Side-chain replacements in a minibinder against a DUF1878 family protein

The target is a DUF1878 family protein from Bacillaceae.

Target sequence: MSKLEEERLATLEYYIDLLVKQMDGTRFPWDYLIIRGKLSRRDVQSIYDTCEELSKEMEKQKAEGFVTFSPLLLQFRHALPPGLPWEETINALHSQGLYISLMDEFHKLIKKK

Starting binder sequence: SELLRIYKEITEYAKVAENITDEEIKEFLEDFVDALGKEVFERALEKLAEDEEAIKKIRKAFEEEGDPEGFKELIEYRPTIKKLLEFYRQ

Backbone model:
Amino acid sequence: MSKLEEERLATLEYYIDLLVKQMDGTRFPWDYLIIRGKLSRRDVQSIYDTCEELSKEMEKQKAEGFVTFSPLLLQFRHALPPGLPWEETINALHSQGLYISLMDEFHKLIKKK
Amino acid sequence: SELLRIYKEITEYAKVAENITDEEIKEFLEDFVDALGKEVFERALEKLAEDEEAIKKIRKAFEEEGDPEGFKELIEYRPTIKKLLEFYRQ
Repeated sequence: MSKLEEERLATLEYYIDLLVKQMDGTRFPWDYLIIRGKLSRRDVQSIYDTCEELSKEMEKQKAEGFVTFSPLLLQFRHALPPGLPWEETINALHSQGLYISLMDEFHKLIKKK
Repeated sequence: SELLRIYKEITEYAKVAENITDEEIKEFLEDFVDALGKEVFERALEKLAEDEEAIKKIRKAFEEEGDPEGFKELIEYRPTIKKLLEFYRQ
């Protein structure tokens, strides 16, 4: 990568930082968390793959009559990239309508505290 | 049966518990207690961890339900279940 291309990327990153200061993080909280946490597309896809797997396992456990899904919440928390707050991530995904059934169950576990 | 389901739930917890902090273990033991009821949870945990006669009956029950793999998982994670009981009693 040439020095000129590196300077262009740095300028674009600077513009993105300026735009983030003007964002309303309450309307699209998951998008905002992705940007603030500097998550790559690969990081985001890994989170989605985890949520898909956990959603499938949750439905299986519901069919078997399980009464709590604490182990799934623990797996979710440990699957997140370092530094990404797990409770904020749950709230953000839920607010943007992603994995609602799974996030509803996680909220039940959190609210008991 | 309901009892076998409870044993399977405890086994799933034990699987995850190997990779979490003591604070997380305490937090989620409280969730289990709330969900199952204290007496039911304690008796199930004690049977799995300390009662060898119960283990023999539990093996037979899993075989009769057609789920011998569920029992294999339980035995695989029994050392962790014993640690969970020790942690719970503190």

All structures and binding outcomes here are computed predictions, and none has been measured experimentally.

1. The candidate is F28L+L36H, both in binder helix 2. In the starting design, F28 rests against target S70 and L74, and L36 grazes target V67. The pair is predicted to bind far better and becomes the incumbent. L28 keeps the old contacts and adds target P71, H36 still only grazes V67, and binder Y13 gains a hydrogen bond to target T68. The smaller leucine may let the helix seat better, but this comparison cannot separate the replacements.

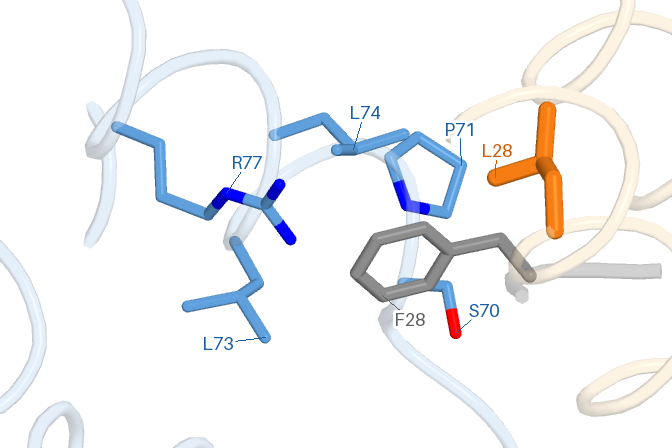
F28L, with the old side chain in gray, the new one in orange, and target S70, P71, L73, L74 and R77 in blue. These views use one predicted model apiece and draw its polar contacts as dashes; the discussion ignores those that don't recur across predictions.

2. H36L restores leucine where the incumbent's histidine brushes target V67. The candidate ranks worse, so H36 stays. L36 makes no lasting target contact, and binder Y13 loses its hydrogen bond to target T68. Histidine therefore appears to contribute to the previous gain, perhaps indirectly through the way the binder sits.

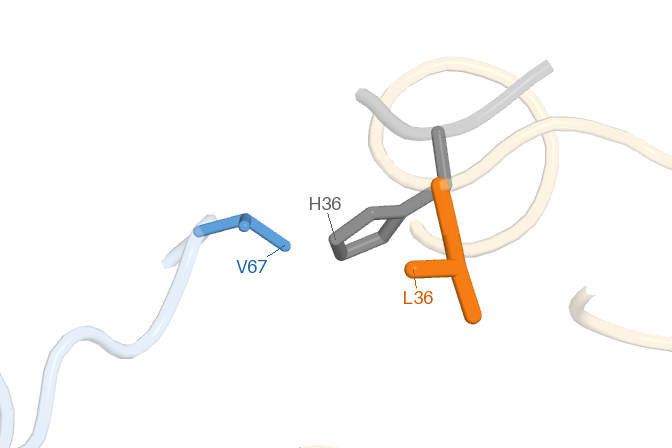
H36L beside target V67.

3. N19I replaces an asparagine at the end of binder helix 1 that lightly touches target H78. The ranking is essentially unchanged, and the incumbent stands. The backbone of I19 hydrogen-bonds to H78, and binder I20 reaches target L74, but neither addition brings a clear predicted benefit.

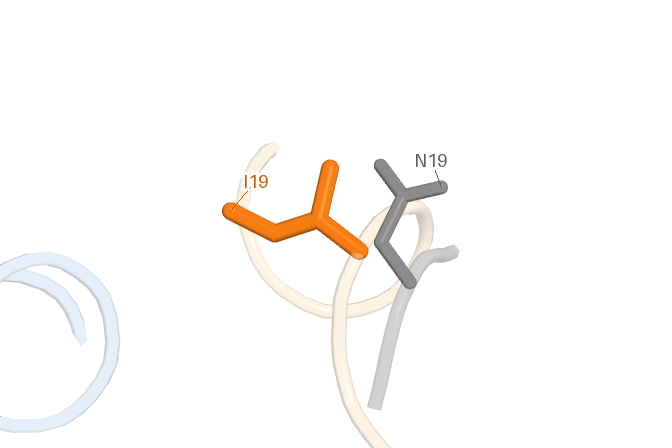
N19I, with no target residue near enough to draw.

4. N19I+H36L changes binder residues in marginal contact with target H78 and V67, respectively. The modelled interaction gets weaker, and the pair is dropped. I19 only skims target Q75 and H78, L36 has no stable partner, and binder Y13 again loses its bond to target T68. Given candidates 2 and 3, H36L is the likely cause.

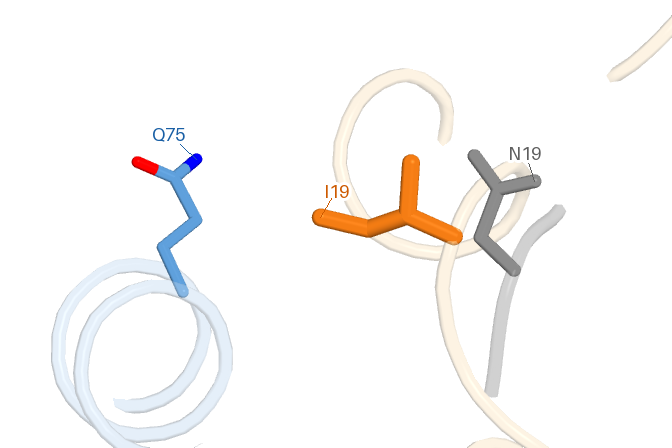
N19I near target Q75.

5. I20H alters the loop between binder helices 1 and 2, where isoleucine leans on target H78. By the model, this candidate is less likely to bind, and it is set aside. H20 touches both target L74 and H78, so lost contact is not the explanation. A bulky, polar ring may be a poor neighbour for that leucine.

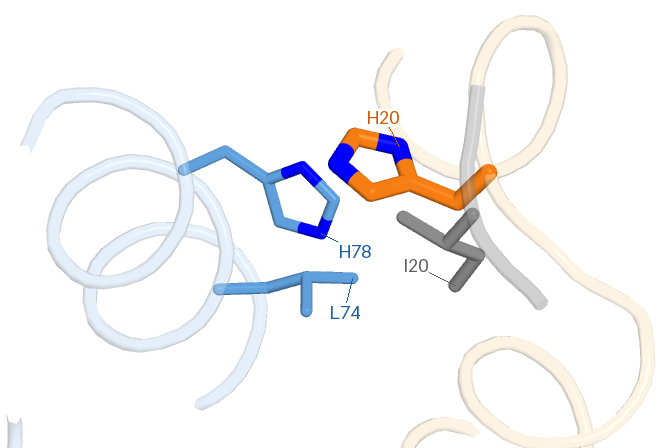
I20H with target L74 and H78.

6. E9L+E12L replaces glutamates in binder helix 1 that both lie against target F66. E9 also hydrogen-bonds to the backbone of target V67, while E12 sits near the like charge of target E57. The candidate ranks far worse and is discarded. L9 keeps F66 but cannot make the side-chain hydrogen bond, and L12 moves to target P71. Binder Y13 and V16 lose target T68 and L74, respectively. Either replacement could be responsible.

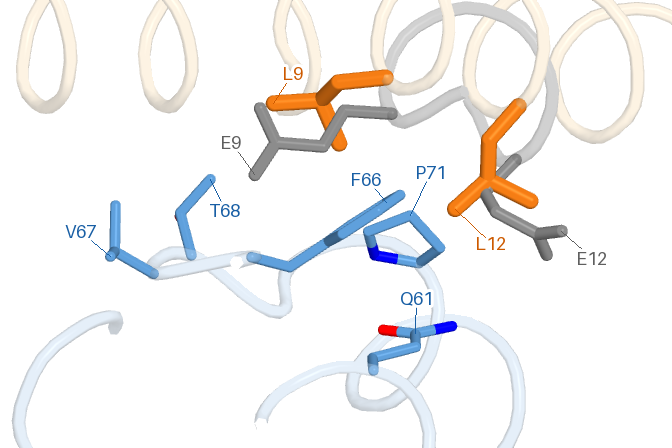
E9L and E12L among target Q61, F66, V67, T68 and P71.

7. E12L alone removes the binder glutamate that touches target F66 and lies near target E57. Predicted binding is far worse, so E12 stays. L12 trades F66 for target P71, binder E9 loses its bond to the target V67 backbone, and binder Y13 leaves target T68. Any relief of charge repulsion seems outweighed by a disturbed hold on this target loop.

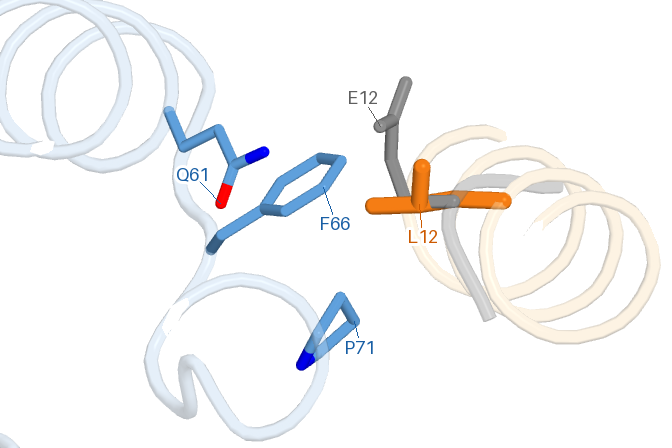
E12L with target Q61, F66 and P71.

8. In E9M+I20H, the outgoing glutamate contacts target F66 and the V67 backbone, and the outgoing isoleucine contacts target H78. The modelled interaction becomes much weaker, and neither replacement is kept. M9 retains F66 without the hydrogen bond, and H20 meets target L74 and H78. Binder Y13 loses target T68, and binder E24 loses its salt bridge to target R77. The drop exceeds that of I20H alone, which suggests an added cost from E9M.

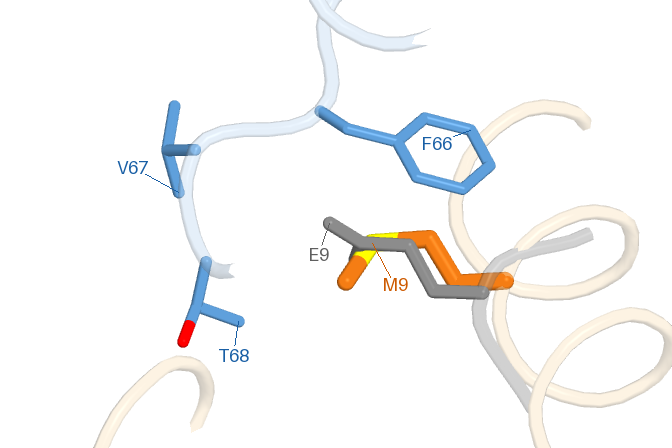
E9M beside target F66, V67 and T68.

9. E9L+L28F changes both contacting helices of the binder: E9 engages target F66 and V67, and L28 sits against target S70, P71 and L74. The model finds this candidate far less likely to bind, and the incumbent remains. The binder cannot be placed reliably, so there are no contacts to interpret or to divide the blame.

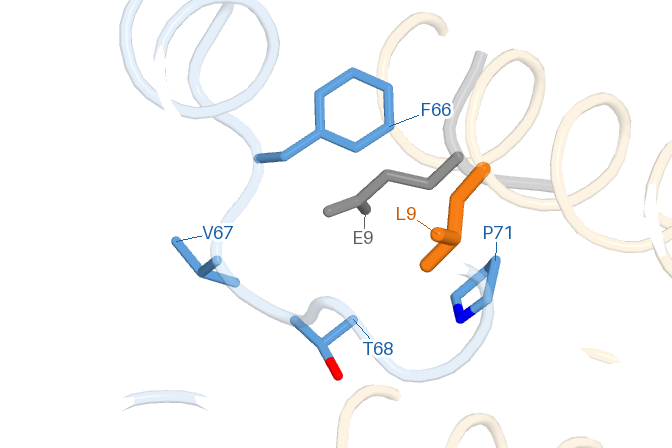
E9L with target F66, V67, T68 and P71.

10. The candidate is R5V+E24Y. R5, in binder helix 1, touches target E64 and G65. E24, in helix 2, touches target L74, forms a salt bridge with R77 and hydrogen-bonds to H78. The pair ranks about level with the incumbent and is not adopted. V5 lies against target G65 and F66, and Y24 against L74 and R77. Binder E9 and Y13 gain hydrogen bonds to target T68 and S70, respectively, which may offset the lost polar contacts.

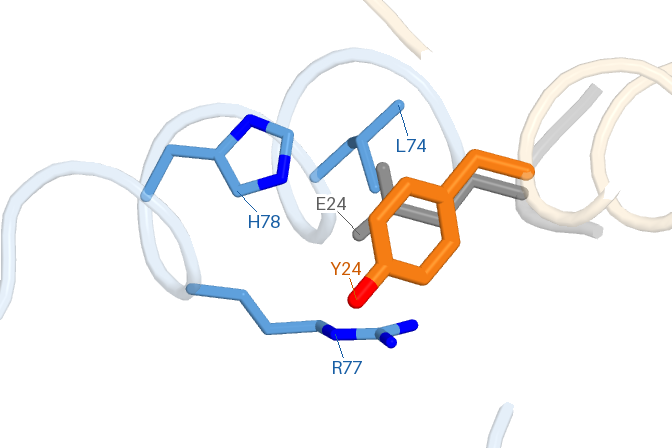
E24Y with target L74, R77 and H78.

11. E46K reverses a charge in binder helix 3, at a position with no persistent target contact. Predicted binding stays about the same, and E46 is retained. The lysine finds no partner either, which probably explains the indifference.

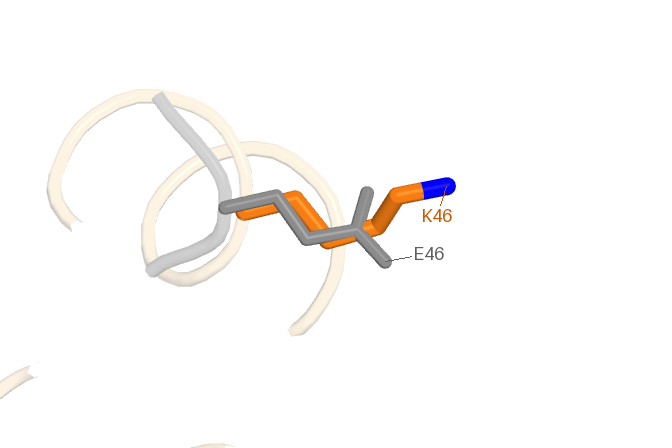
E46K, with no target residue within drawing range.

12. N19I+I20A changes neighbours where binder helix 1 runs into the loop. N19 grazes target H78, and I20 rests on it. The candidate ranks better and becomes the incumbent. I19 takes over the H78 contact, while A20 just reaches target L74. Binder E9 gains a hydrogen bond to the target T68 backbone and binder Y13 to target S70, though binder L28 loses target P71. Since N19I alone is neutral, the gain appears to need alanine, perhaps to make room for I19.

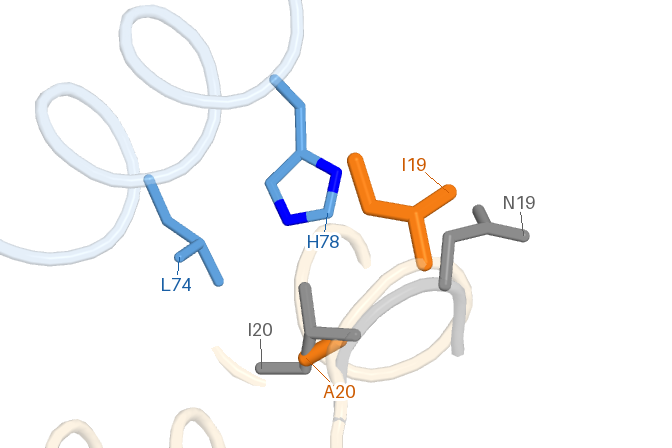
N19I and I20A beside target L74 and H78.

13. E9T shortens the binder side chain that lies along target F66 and now hydrogen-bonds to the backbone of target V67 and T68. The candidate is predicted to bind far worse, and E9 stays. T9 scarcely reaches F66, the backbone bonds vanish, and binder Y13 loses its bond to T68. Polarity alone seems insufficient without glutamate's reach and carboxylate.

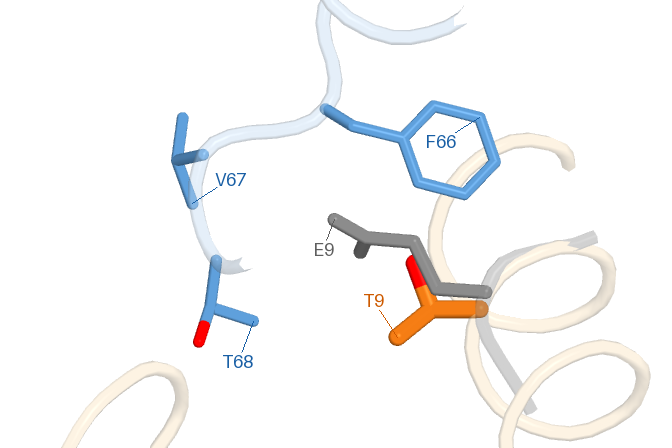
E9T with target F66, V67 and T68.

14. Y13M replaces a tyrosine in binder helix 1 that contacts target T68, S70 and P71 and hydrogen-bonds to T68 and S70. The modelled interaction gets stronger, making this the incumbent. M13 itself only brushes P71, and binder K8 loses its salt bridge to target E64. However, binder V16, L28 and F32 gain contact with target Q75, P71 and T68, respectively. A slimmer, flexible side chain may let these hydrophobic neighbours settle closer.

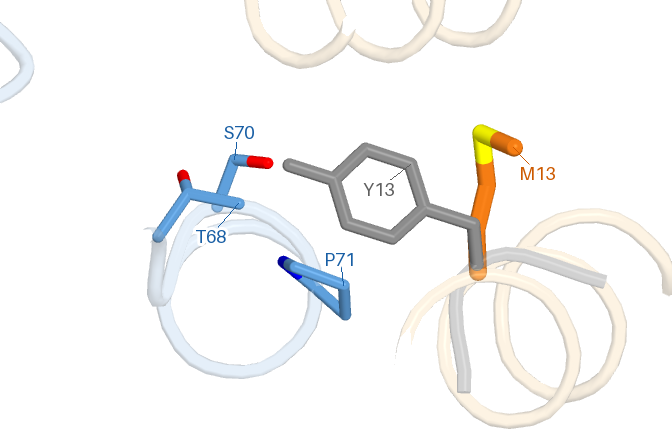
Y13M with target T68, S70 and P71.

15. E12Q+M13Y neutralizes binder E12, which touches target F66 and P71 near target E57, and restores tyrosine where M13 skims P71. The pair ranks worse and is dropped. Q12 keeps the same packing, and Y13 regains its bond to target T68, but binder L28 loses P71 and binder F32 loses T68 and P71. This largely reverses candidate 14, so tyrosine may suffice to explain the decline. The effect of Q12 is unresolved.

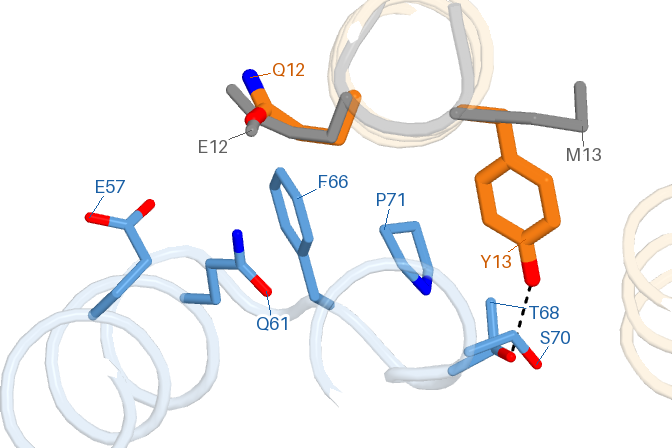
E12Q and M13Y among target E57, Q61, F66, T68, S70 and P71.

16. V16M lengthens a residue in binder helix 1 that nestles against target P71, L74 and Q75. By the model, binding is about as likely as before, and valine stays. M16 touches the same residues, suggesting that the site tolerates a longer hydrophobic chain without rewarding it.

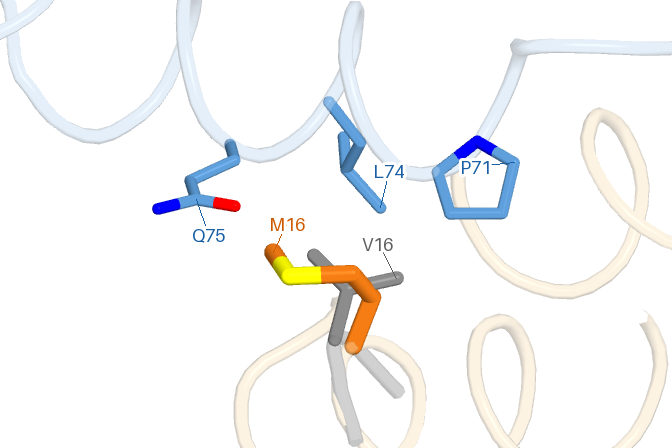
V16M beside target P71, L74 and Q75.

17. I19F+H36F puts phenylalanine at binder positions that contact target H78 and V67, respectively. The ranking hardly moves, and the incumbent is kept. F19 holds H78 and adds target Q75, F36 holds V67, and binder K8 regains its salt bridge to target E64. Both positions seem to have room for an aromatic ring.

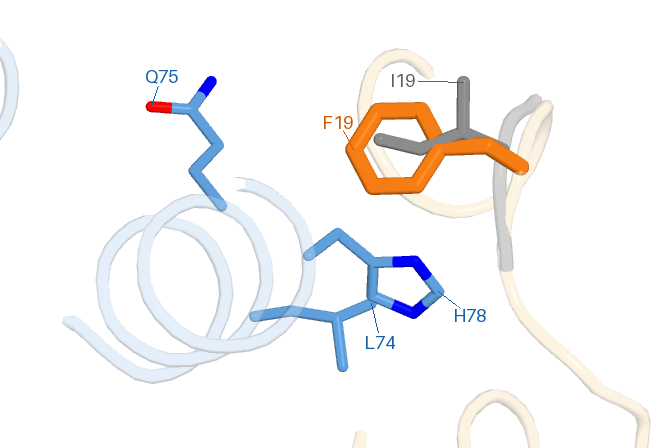
I19F with target L74, Q75 and H78.

18. E9T+A35I replaces the binder glutamate engaging target F66 and the V67 backbone, along with a helix 2 alanine against target T68. Predicted binding is much worse, and neither replacement is carried forward. T9 only grazes F66 and T68, while I35 keeps T68. Binder F32 loses target T68 and P71, and binder H36 loses V67. E9T is already damaging alone in candidate 13, so A35I cannot be judged separately.

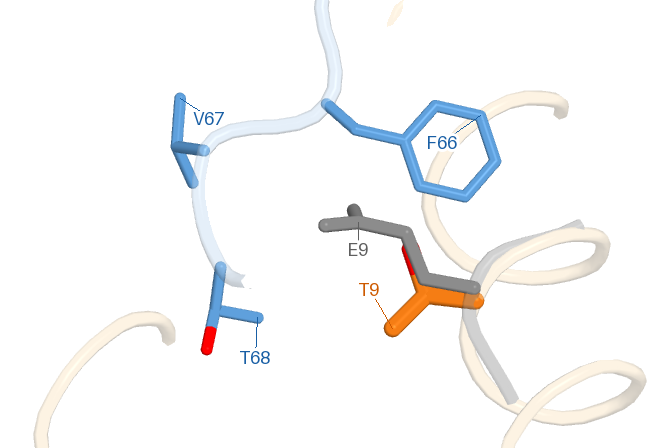
E9T near target F66, V67 and T68.

The best design is candidate 14, which carries Y13M+N19I+I20A+F28L+L36H. It ranks far better than the start, and its interface is predicted with confidence.

Final binder sequence: SELLRIYKEITEMAKVAEIATDEEIKELLEDFVDAHGKEVFERALEKLAEDEEAIKKIRKAFEEEGDPEGFKELIEYRPTIKKLLEFYRQ

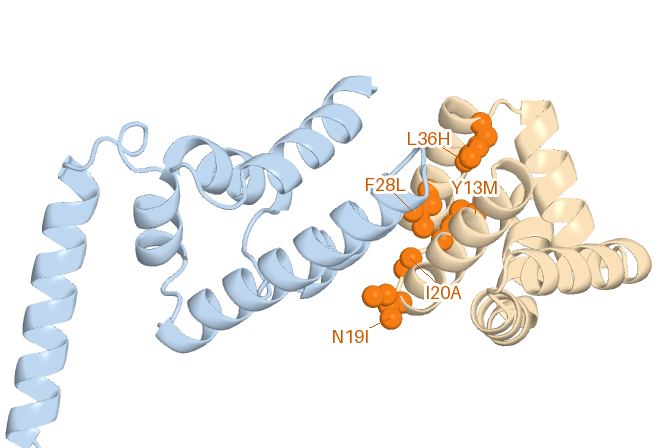
The whole final complex, with the target in pale blue, the binder in pale orange, and side chains that differ from the start as orange spheres.

The predictions favor a binder that holds the target's G65–T68 loop with helix 1. Glutamate is preferred at binder position 9, where it lies against target F66 and hydrogen-bonds to the loop backbone. Every candidate with leucine, methionine or threonine there ranks far worse. Glutamate is also strongly preferred over leucine at binder position 12, despite the nearby target E57.

Around target T68, S70, P71 and L74, the predictions favor close hydrophobic packing from binder V16, L28 and F32, with methionine rather than tyrosine at 13, although L28 is never tested alone. Near target H78, they favor a hydrophobic binder residue at 19 beside a small alanine at 20. At binder position 36, by target V67, histidine ranks above leucine, and phenylalanine appears tolerated. Binder E24 and E27 pair with target R77, and E27 also with target K113, though tyrosine at 24 is tolerated alongside R5V.

The changes to avoid, by the model, are losing binder E9, placing leucine at 12 or 36, placing histidine at 20, and restoring tyrosine at 13, whose hydrogen bonds seem to come at the expense of its neighbours' packing.